Target, a RelE-family toxin of a Microbacterium type II toxin-antitoxin system: MNWVTSFADSAWRDFDGLPPKIAQAIVEFTVHTLPENPLRMSKPLLEDFEGLQSARRGDYRVLFYLEEPNQLIVVRARHRRDAYRPPAPGMN

Starting antibody Fv, numbered sequentially along each chain: VH: EVQLQQSGPELEKPGASVKISCKASGYKLTSHHFNWVKQSNGKSLEWIGNIDGSDGDTSYNQKFKGRATLTVDKSSSTAYMQLKSLTSEDSAVYYCARSFPGGDMFQYWGQGTTLTVSS VL: DIQMTQSPASLSASVGETVTITCRASKNLLLLMAWYQQKQGKSPQLLVYNANHVWEGVPSRFSGSGSGTQFSLKINSLQPEDFGSYYCQHLRSKSVTFGGGTKLEIK

Folding the sequences together gives this model.
């Protein structure tokens, strides 16, 4: 299954706040690597973040959800210290 | 199968308004953004704006803000674009196109609606 | 807004040739670029997304490359059905901008 990566407004805002080298690495991960097996490479989140998956890229966390039939939608990309700070990013 | 069916050709006079429809099937309207794109002279593509099918939130190209109005009817899975104060420069083909939330990658396109504005 | 400069504006080529179309952005797009094909009388169709991923059903002779501000679409061994117009589009922000288009004509 070929997952198609796209980015929500919240993720674009996160990328603008990241060092360029880090933003590049995270985008490459979400575009090339994560789509190969997104559920195996991530963990489901609970409570306020229910419905989102979290994947690791170094000290950074990528929050995303999957939408039928093959859409991978990134909603947050932050350093692990801030990745789960409320409020949870919206889905849709 | 995702399909986007647009309303038929329109002929209008300068100063009039037009409303073009785009009916989606094969997916729930609430999961996607409807985008509208103008193609002038069979060449240039201009994005007009989009509407979120789930909450009706809109974003507009500044060029069209105030003249274009995007709406959605969830019950019929139909998006609409209204364009006011028409001029001959509005003569073009108008497409609706669907993207997922957060991305403006246009994966599915309607067949296009030709608008002719002439005096 | 992010400006997209697409070149060439038109291109003549023969069946069997390889052509390259380029797109330059005014801002770093990372990998966030898409390419569309529009055959005469038809709607645009997605060819390539996220710089180098080929959309479902698109022939393998199409490939995309680039990152940052410079991107290319390459068509190997042109076929008669490849003639038409090609457009780039950034995927970097809420505001959408297309390149000016490249018309690919048979020589």
């Amino acid at each position: 299954m070929n997952w198609v990566t796209s980015f929500a407004d919240s993720a674009w805002r996160d990328f603008d706040g990241l060092p360029p080298k880090i933003a590049q690495a995270i985008v490459e991960f979400t575009v090339h690597t994560l789509p190969e097996n997104p559920l195996r490479m991530s963990k489901p989140l609970l409570e306020d973040f229910e419905g989102l998956q979290s994947a690791r890229r170094g000290d950074y966390r990528v929050l995303f959800y999957l939408e039928e039939p093959n859409q991978l939608i990134v909603v947050r990309a932050r350093h692990r210290r801030d990745a789960y700070r409320p409020p949870a990013p919206g889905m849709n | 199968e995702v399909q986007l069916q647009q309303s038929g050709p329109e002929l209008e006079k300068p100063g009039a308004s037009v409303k073009i429809s785009c009916k989606a099937s094969g997916y729930k309207l609430t999961s996607h953004h409807f985008n509208w794109v103008k193609q002038s002279n069979g060449k240039s593509l201009e994005w007009i704006g989009n509407i979120d099918g789930s909450d009706g939130d809109t974003s507009y190209n500044q060029k069209f803000k105030g003249r274009a109005t995007l709406t959605v009817d969830k019950s019929s899975s139909t998006a609409y674009m209204q364009l006011k104060s028409l001029t001959s420069e509005d003569s073009a083909v108008y497409y609706c196109a669907r993207s997922f939330p957060g991305g403006d990658m246009f994966q599915y396109w309607g067949q296009g609606t030709t608008l002719t504005v002439s005096s | 807004d992010i400006q997209m400069t697409q070149s060439p504006a038109s291109l003549s080529a023969s069946v069997g040739e390889t052509v390259t179309i380029t797109c330059r952005a005014s801002k770093n797009l990372l990998l966030l670029m898409a390419w569309y094909q529009q055959k005469q009388g038809k709607s645009p169709q997605l060819l390539v997304y996220n710089a180098n991923h080929v959309w479902e059903g698109v022939p393998s002779r199409f490939s995309g490359s680039g990152s940052g501000t410079q991107f290319s679409l390459k068509i190997n061994s042109l076929q008669p059905e490849d003639f038409g117009s090609y457009y780039c589009q950034h995927l970097r922000s809420k505001s959408v901008t297309f390149g000016g288009g490249t018309k690919l004509e048979i020589k």

The site spanned the target's strands around Val4, Phe7 and Gln71 and the helices running from Asp9 to His32. The light chain covered the helices, the heavy chain reached Glu67, Pro69 and Gln71, and both met at Val4. Every structure and binding outcome here was computed rather than measured.

## Mutant 1: heavy-chain position 107

Heavy-chain Gln107→Asp was predicted to impair binding severely, and the starting design remained the current lead. The glutamine had hydrogen-bonded to target Gln71, whereas aspartate made no stable contact. Being shorter and unable to donate a hydrogen bond, it was probably a poor partner, and small gains at target Glu67 and Trp12 did not compensate.

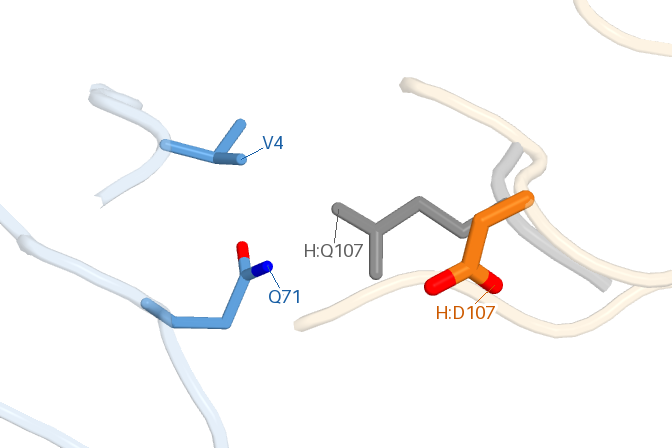
Heavy-chain Gln107→Asp near target Val4 and Gln71, with the old side chain gray, the new one orange and target residues blue. Dashes in these pictures mark polar contacts in a single prediction; only those that persist from model to model count as bonds in the text.

## Mutant 2: CDR-H2, H3 and L2

With heavy-chain Asp52→Tyr + Phe100→Val and light-chain Asn52→Asp, predicted affinity rose, making this the current lead. Two glancing contacts became substantial: Tyr52 packed against target Asn92, and light-chain Asp52 packed against and hydrogen-bonded to target His32, a natural partner for a carboxylate. Val100 still rested on target Gln71 despite its smaller size. The credit could not be divided among the three.

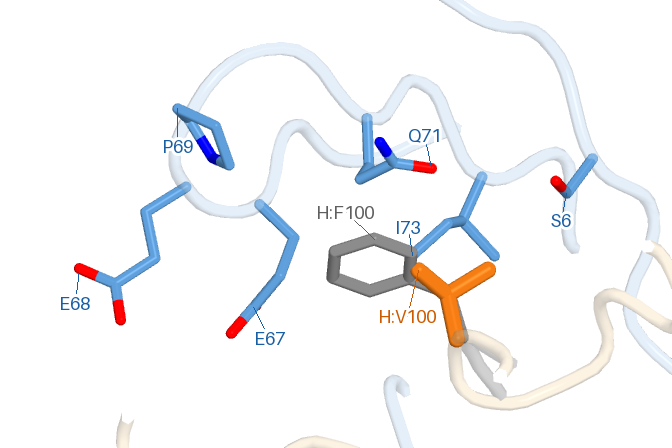
Heavy-chain Phe100→Val among target Ser6, Glu67, Pro69, Gln71 and Ile73.

## Mutant 3: CDR-H1 and L3

Heavy-chain Lys28→Tyr + Ser31→Tyr and light-chain Ser93→Pro + Lys94→His left predicted affinity about level, so the lead stood. Neither new tyrosine engaged the target. Pro93 and His94 only brushed target Asp9, ending Lys94's salt bridge. Heavy-chain Pro101 replaced Val100 against target Gln71, and packing on Asn92 disappeared. These losses were apparently cheap or offset.

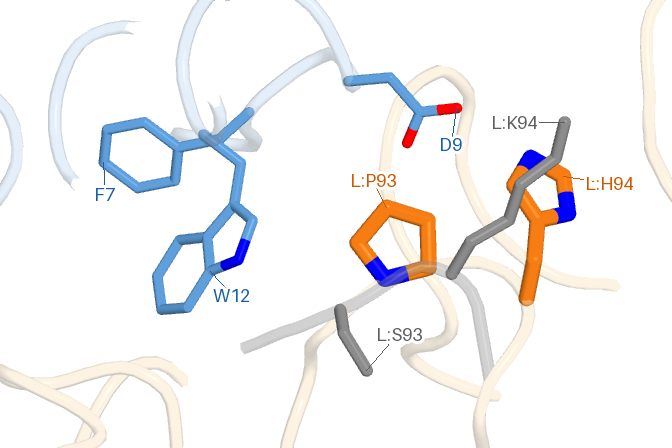
Light-chain Ser93→Pro + Lys94→His beside target Phe7, Asp9 and Trp12.

## Mutant 4: CDR-H3, light-chain framework and L3

Predicted affinity fell steeply for heavy-chain Val100→Ser and light-chain Tyr49→Asp + Leu91→Ile + Ser93→Thr. Ser100 largely let go of target Gln71, and Asp49 of target Val4; small polar groups were plausibly poor substitutes for that packing. Hydrogen bonds from heavy-chain Gln107 and light-chain His53 also vanished. Ile91 still only skimmed target Trp12, and new bonds, including Thr93 to target Asp9, were not enough.

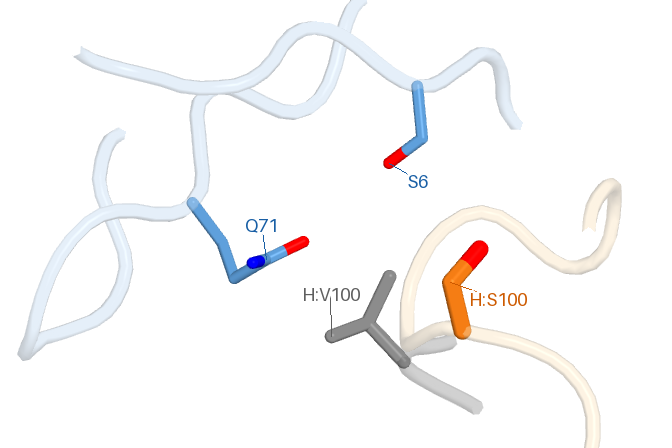
Heavy-chain Val100→Ser next to target Ser6 and Gln71.

## Mutant 5: light-chain position 94

Light-chain Lys94→Ser made no appreciable difference to predicted binding and was not kept. Serine gave up both the packing and the salt bridge with target Asp9. Together with mutant 3, this suggested that the ion pair contributed little, as is common when water competes for the charges.

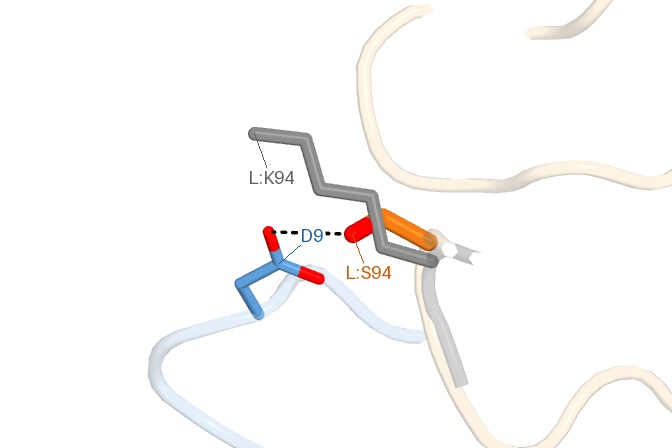
Light-chain Lys94→Ser facing target Asp9.

## Mutant 6: CDR-H1, H3 and L2

Heavy-chain Ser31→Asp + Val100→Thr and light-chain Asn50→Gly + Asp52→Leu were expected to reduce affinity drastically. No reliable complex emerged, leaving only the old contacts to reason from. Glycine lacked the amide that had bonded to the backbone of target Thr5, and leucine could not keep the hydrogen bond to target His32. Asp31 may also have been repelled by target Glu67.

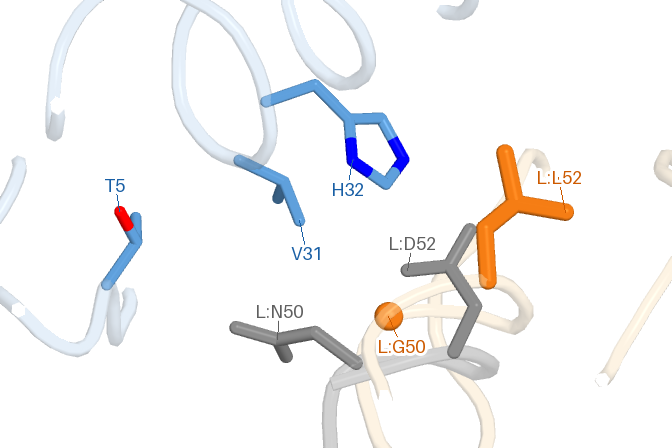
Light-chain Asn50→Gly + Asp52→Leu with target Thr5, Val31 and His32.

## Mutant 7: CDR-H3, L1, L3 and light-chain framework

The combination of heavy-chain Met105→Asn and light-chain Leu31→Tyr + Tyr49→Phe + Leu91→Tyr was predicted to impair binding greatly. The model could not place this antibody with confidence. Met105 and Tyr49 had both covered target Val4, while Leu31 had lain against target Val27, Glu28 and Val31. Lost hydrophobic cover or crowding at the helix could have been responsible.

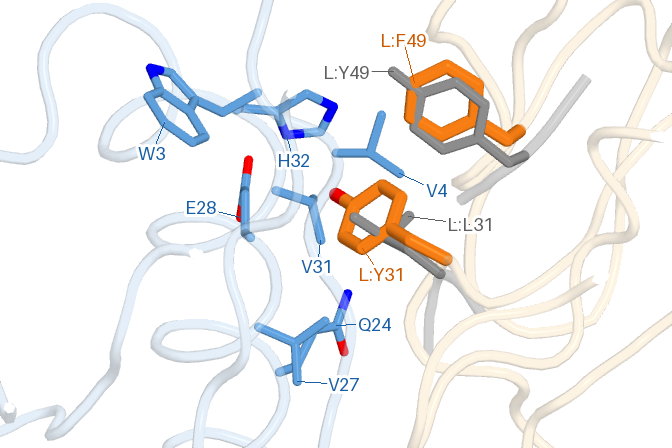
Light-chain Leu31→Tyr + Tyr49→Phe around target Val4, Val27, Glu28 and Val31.

## Mutant 8: heavy-chain position 102

Heavy-chain Gly102→Pro raised predicted affinity sharply and became the current lead. The residue itself hardly touched the target, before or after. Around it, however, heavy-chain Pro101 moved from target Asn92 onto Ser6, heavy-chain Asp104 hydrogen-bonded to Ser6, and light-chain Lys27 formed a salt bridge with target Asp16. Some packing on target Val4 and Trp12 was lost. Proline restricts the backbone, so it probably held CDR-H3 in a shape suited to the strand.

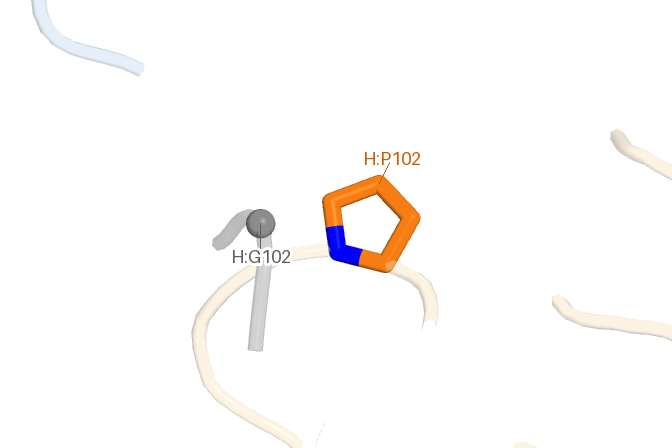
Heavy-chain Gly102→Pro, with the old binder laid onto the new pose and no target residue near enough to draw.

## Mutant 9: CDR-H1, H2, L3 and light-chain framework

For heavy-chain Ser31→Tyr + Tyr52→Phe and light-chain Tyr49→Trp + Ser93→Asn, predicted affinity dropped heavily, with no trustworthy pose. Ser31 had been hydrogen-bonding to target Glu67, and Tyr49 packing on target Val4; the other two made only marginal contact. Tyr31 had been tolerated in mutant 3, albeit in an earlier lead, so the bulky Trp49 was a reasonable but unproven suspect.

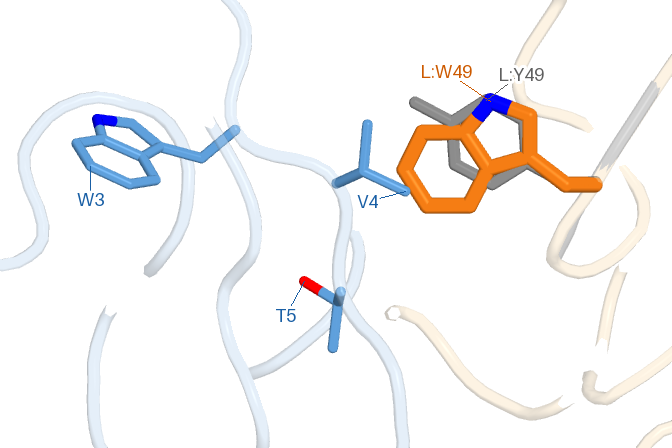
Light-chain Tyr49→Trp, laid onto the earlier design's pose, near target Trp3, Val4 and Thr5.

## Mutant 10: CDR-H3, L1 and L3

Heavy-chain Pro101→Ser and light-chain Leu31→Ile + Leu91→Phe + Ser93→Tyr were expected to reduce affinity markedly. Ser101 traded packing on target Ser6 for a hydrogen bond to the Phe7 backbone. Ile31 lost target Glu28, Phe91 lost the backbone hydrogen bond to target Trp12, and Tyr93 merely grazed target Asp16. Light-chain Lys27 and Leu30 also shed contacts, suggesting a loosened grip on the helices.

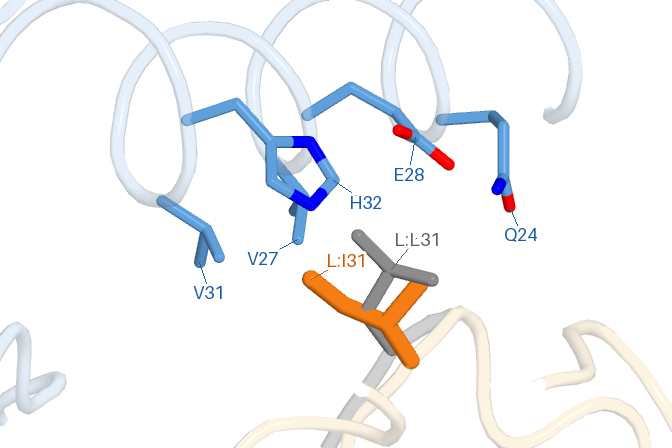
Light-chain Leu31→Ile against target Val27, Glu28 and Val31.

## Mutant 11: CDR-L1, L3 and light-chain framework

Light-chain Leu31→Phe + Leu32→Tyr + Tyr49→Glu + Leu91→Pro brought a large fall in predicted affinity and left the pose uncertain. Rings replaced the leucines that had fitted against target Val27, Val31 and Phe7, and a charge replaced the ring on target Val4. Proline may also have disturbed the backbone bond to target Trp12. Any of these could have contributed.

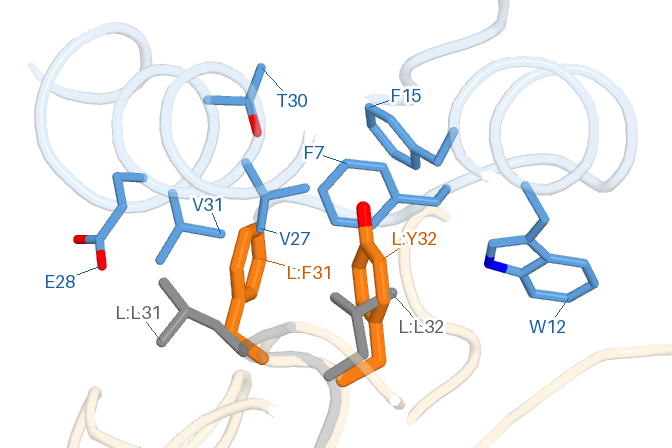
Light-chain Leu31→Phe + Leu32→Tyr, laid onto the earlier design's pose, among target Phe7, Trp12, Phe15, Val27 and Val31.

## Mutant 12: light-chain position 32

On its own, light-chain Leu32→Trp was predicted to impair binding badly. Leucine had packed on target Phe7, whereas tryptophan also reached Trp12, Phe15 and Val27. The contacts alone did not explain the loss. Perhaps the indole overfilled this hydrophobic hollow; touching more of a target need not mean fitting it better.

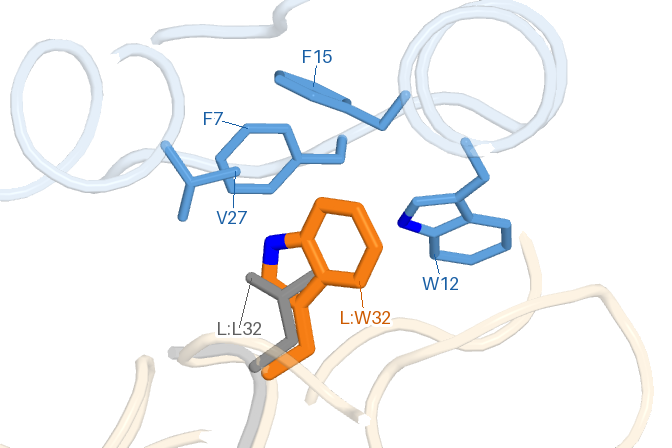
Light-chain Leu32→Trp amid target Phe7, Trp12, Phe15 and Val27.

## Mutant 13: light-chain position 55

Predicted affinity fell substantially with light-chain Trp55→Val. Tryptophan had packed on target Val4, which valine no longer held. Heavy-chain Met105 returned to Val4 and Pro101 gained other packing, without rescuing the mutant. Hydrophobicity alone seemed insufficient here: the position probably needed the indole's reach.

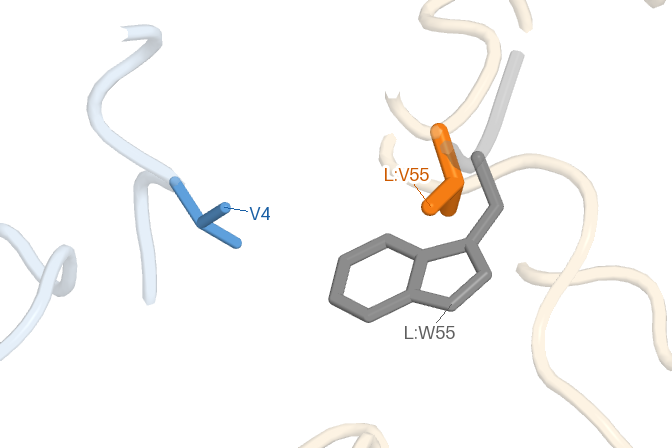
Light-chain Trp55→Val opposite target Val4.

## Mutant 14: CDR-H3, L1 and L2

Heavy-chain Val100→Asn + Gly103→Ala and light-chain Leu30→Met + Asn50→Tyr were expected to reduce affinity considerably. Asn100 gave up packing on target Gln71 and Ile73, Met30 lost target Phe15, and Ala103 made little contact. Tyr50 preserved the bond to the target Thr5 backbone, but the pose shifted and heavy-chain Asp104 and Gln107 lost their hydrogen bonds. That rearrangement may have mattered more than any one side chain.

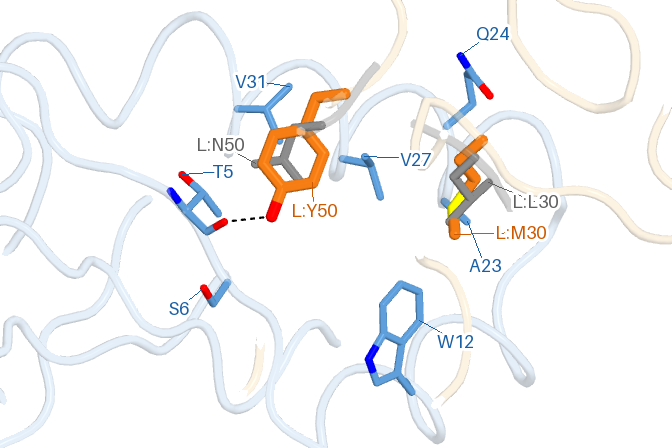
Light-chain Leu30→Met + Asn50→Tyr with target Thr5, Ala23, Gln24, Val27 and Val31.

## Mutant 15: CDR-H2, H3 and L2

Heavy-chain Asp55→Asn + Pro101→Val + Asp104→Asn and light-chain His53→Ile were predicted to improve binding, and became the current lead. Asn104 packed on target Ser6 and hydrogen-bonded to the Phe7 backbone, an amide being well suited to a strand edge. Val101 exchanged packing on Ser6 for light, scattered touches. Ile53 stayed on target Val31 without histidine's backbone bond, and Asn55 remained out of contact. No mutation could be credited individually.

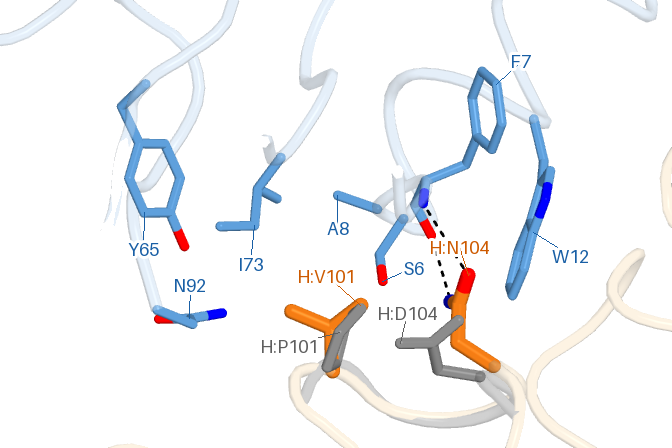
Heavy-chain Pro101→Val + Asp104→Asn near target Ser6, Phe7, Ala8, Tyr65 and Ile73.

## What this target wants

The best design was mutant 15, carrying forward the mutations of mutants 2 and 8. Its modelled interface was confident and its predicted affinity far above the start.

Final sequence: VH: EVQLQQSGPELEKPGASVKISCKASGYKLTSHHFNWVKQSNGKSLEWIGNIYGSNGDTSYNQKFKGRATLTVDKSSSTAYMQLKSLTSEDSAVYYCARSVVPGNMFQYWGQGTTLTVSS VL: DIQMTQSPASLSASVGETVTITCRASKNLLLLMAWYQQKQGKSPQLLVYNADIVWEGVPSRFSGSGSGTQFSLKINSLQPEDFGSYYCQHLRSKSVTFGGGTKLEIK

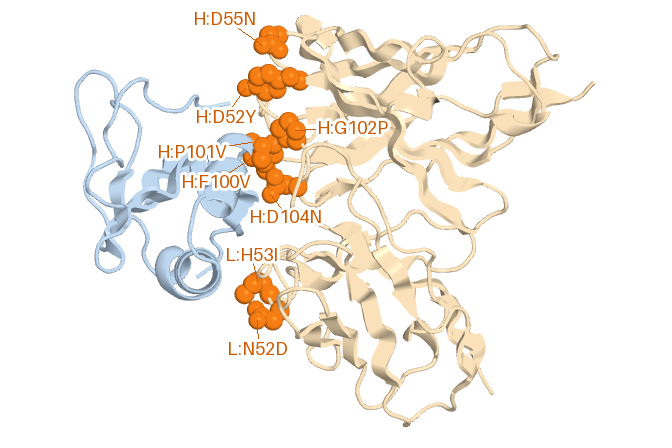
The whole final complex, with the target pale blue, the binder pale orange and side chains that differ from the start as orange spheres.

Single mutations gave the firmest guidance. The predictions favored proline at heavy-chain 102, glutamine at heavy-chain 107 for target Gln71, a large aromatic at light-chain 55 for target Val4, and a modest aliphatic at light-chain 32 for target Phe7. Light-chain Lys94 appeared dispensable.

More tentatively, from combined mutations, they favored light-chain Leu30 and Leu31 along the Val27 helix, Tyr49 on Val4 and Leu91 beside Trp12, with heavy-chain Val100 on Gln71 and Ile73. Amides at light-chain 50 and heavy-chain 104 suited the target's strand backbone, and light-chain Asp52 suited His32.

The predictions argued against bulky rings at light-chain 31 and 32, acids at light-chain 49 or heavy-chain 107, small polar residues at heavy-chain 100, and a short side chain at light-chain 55.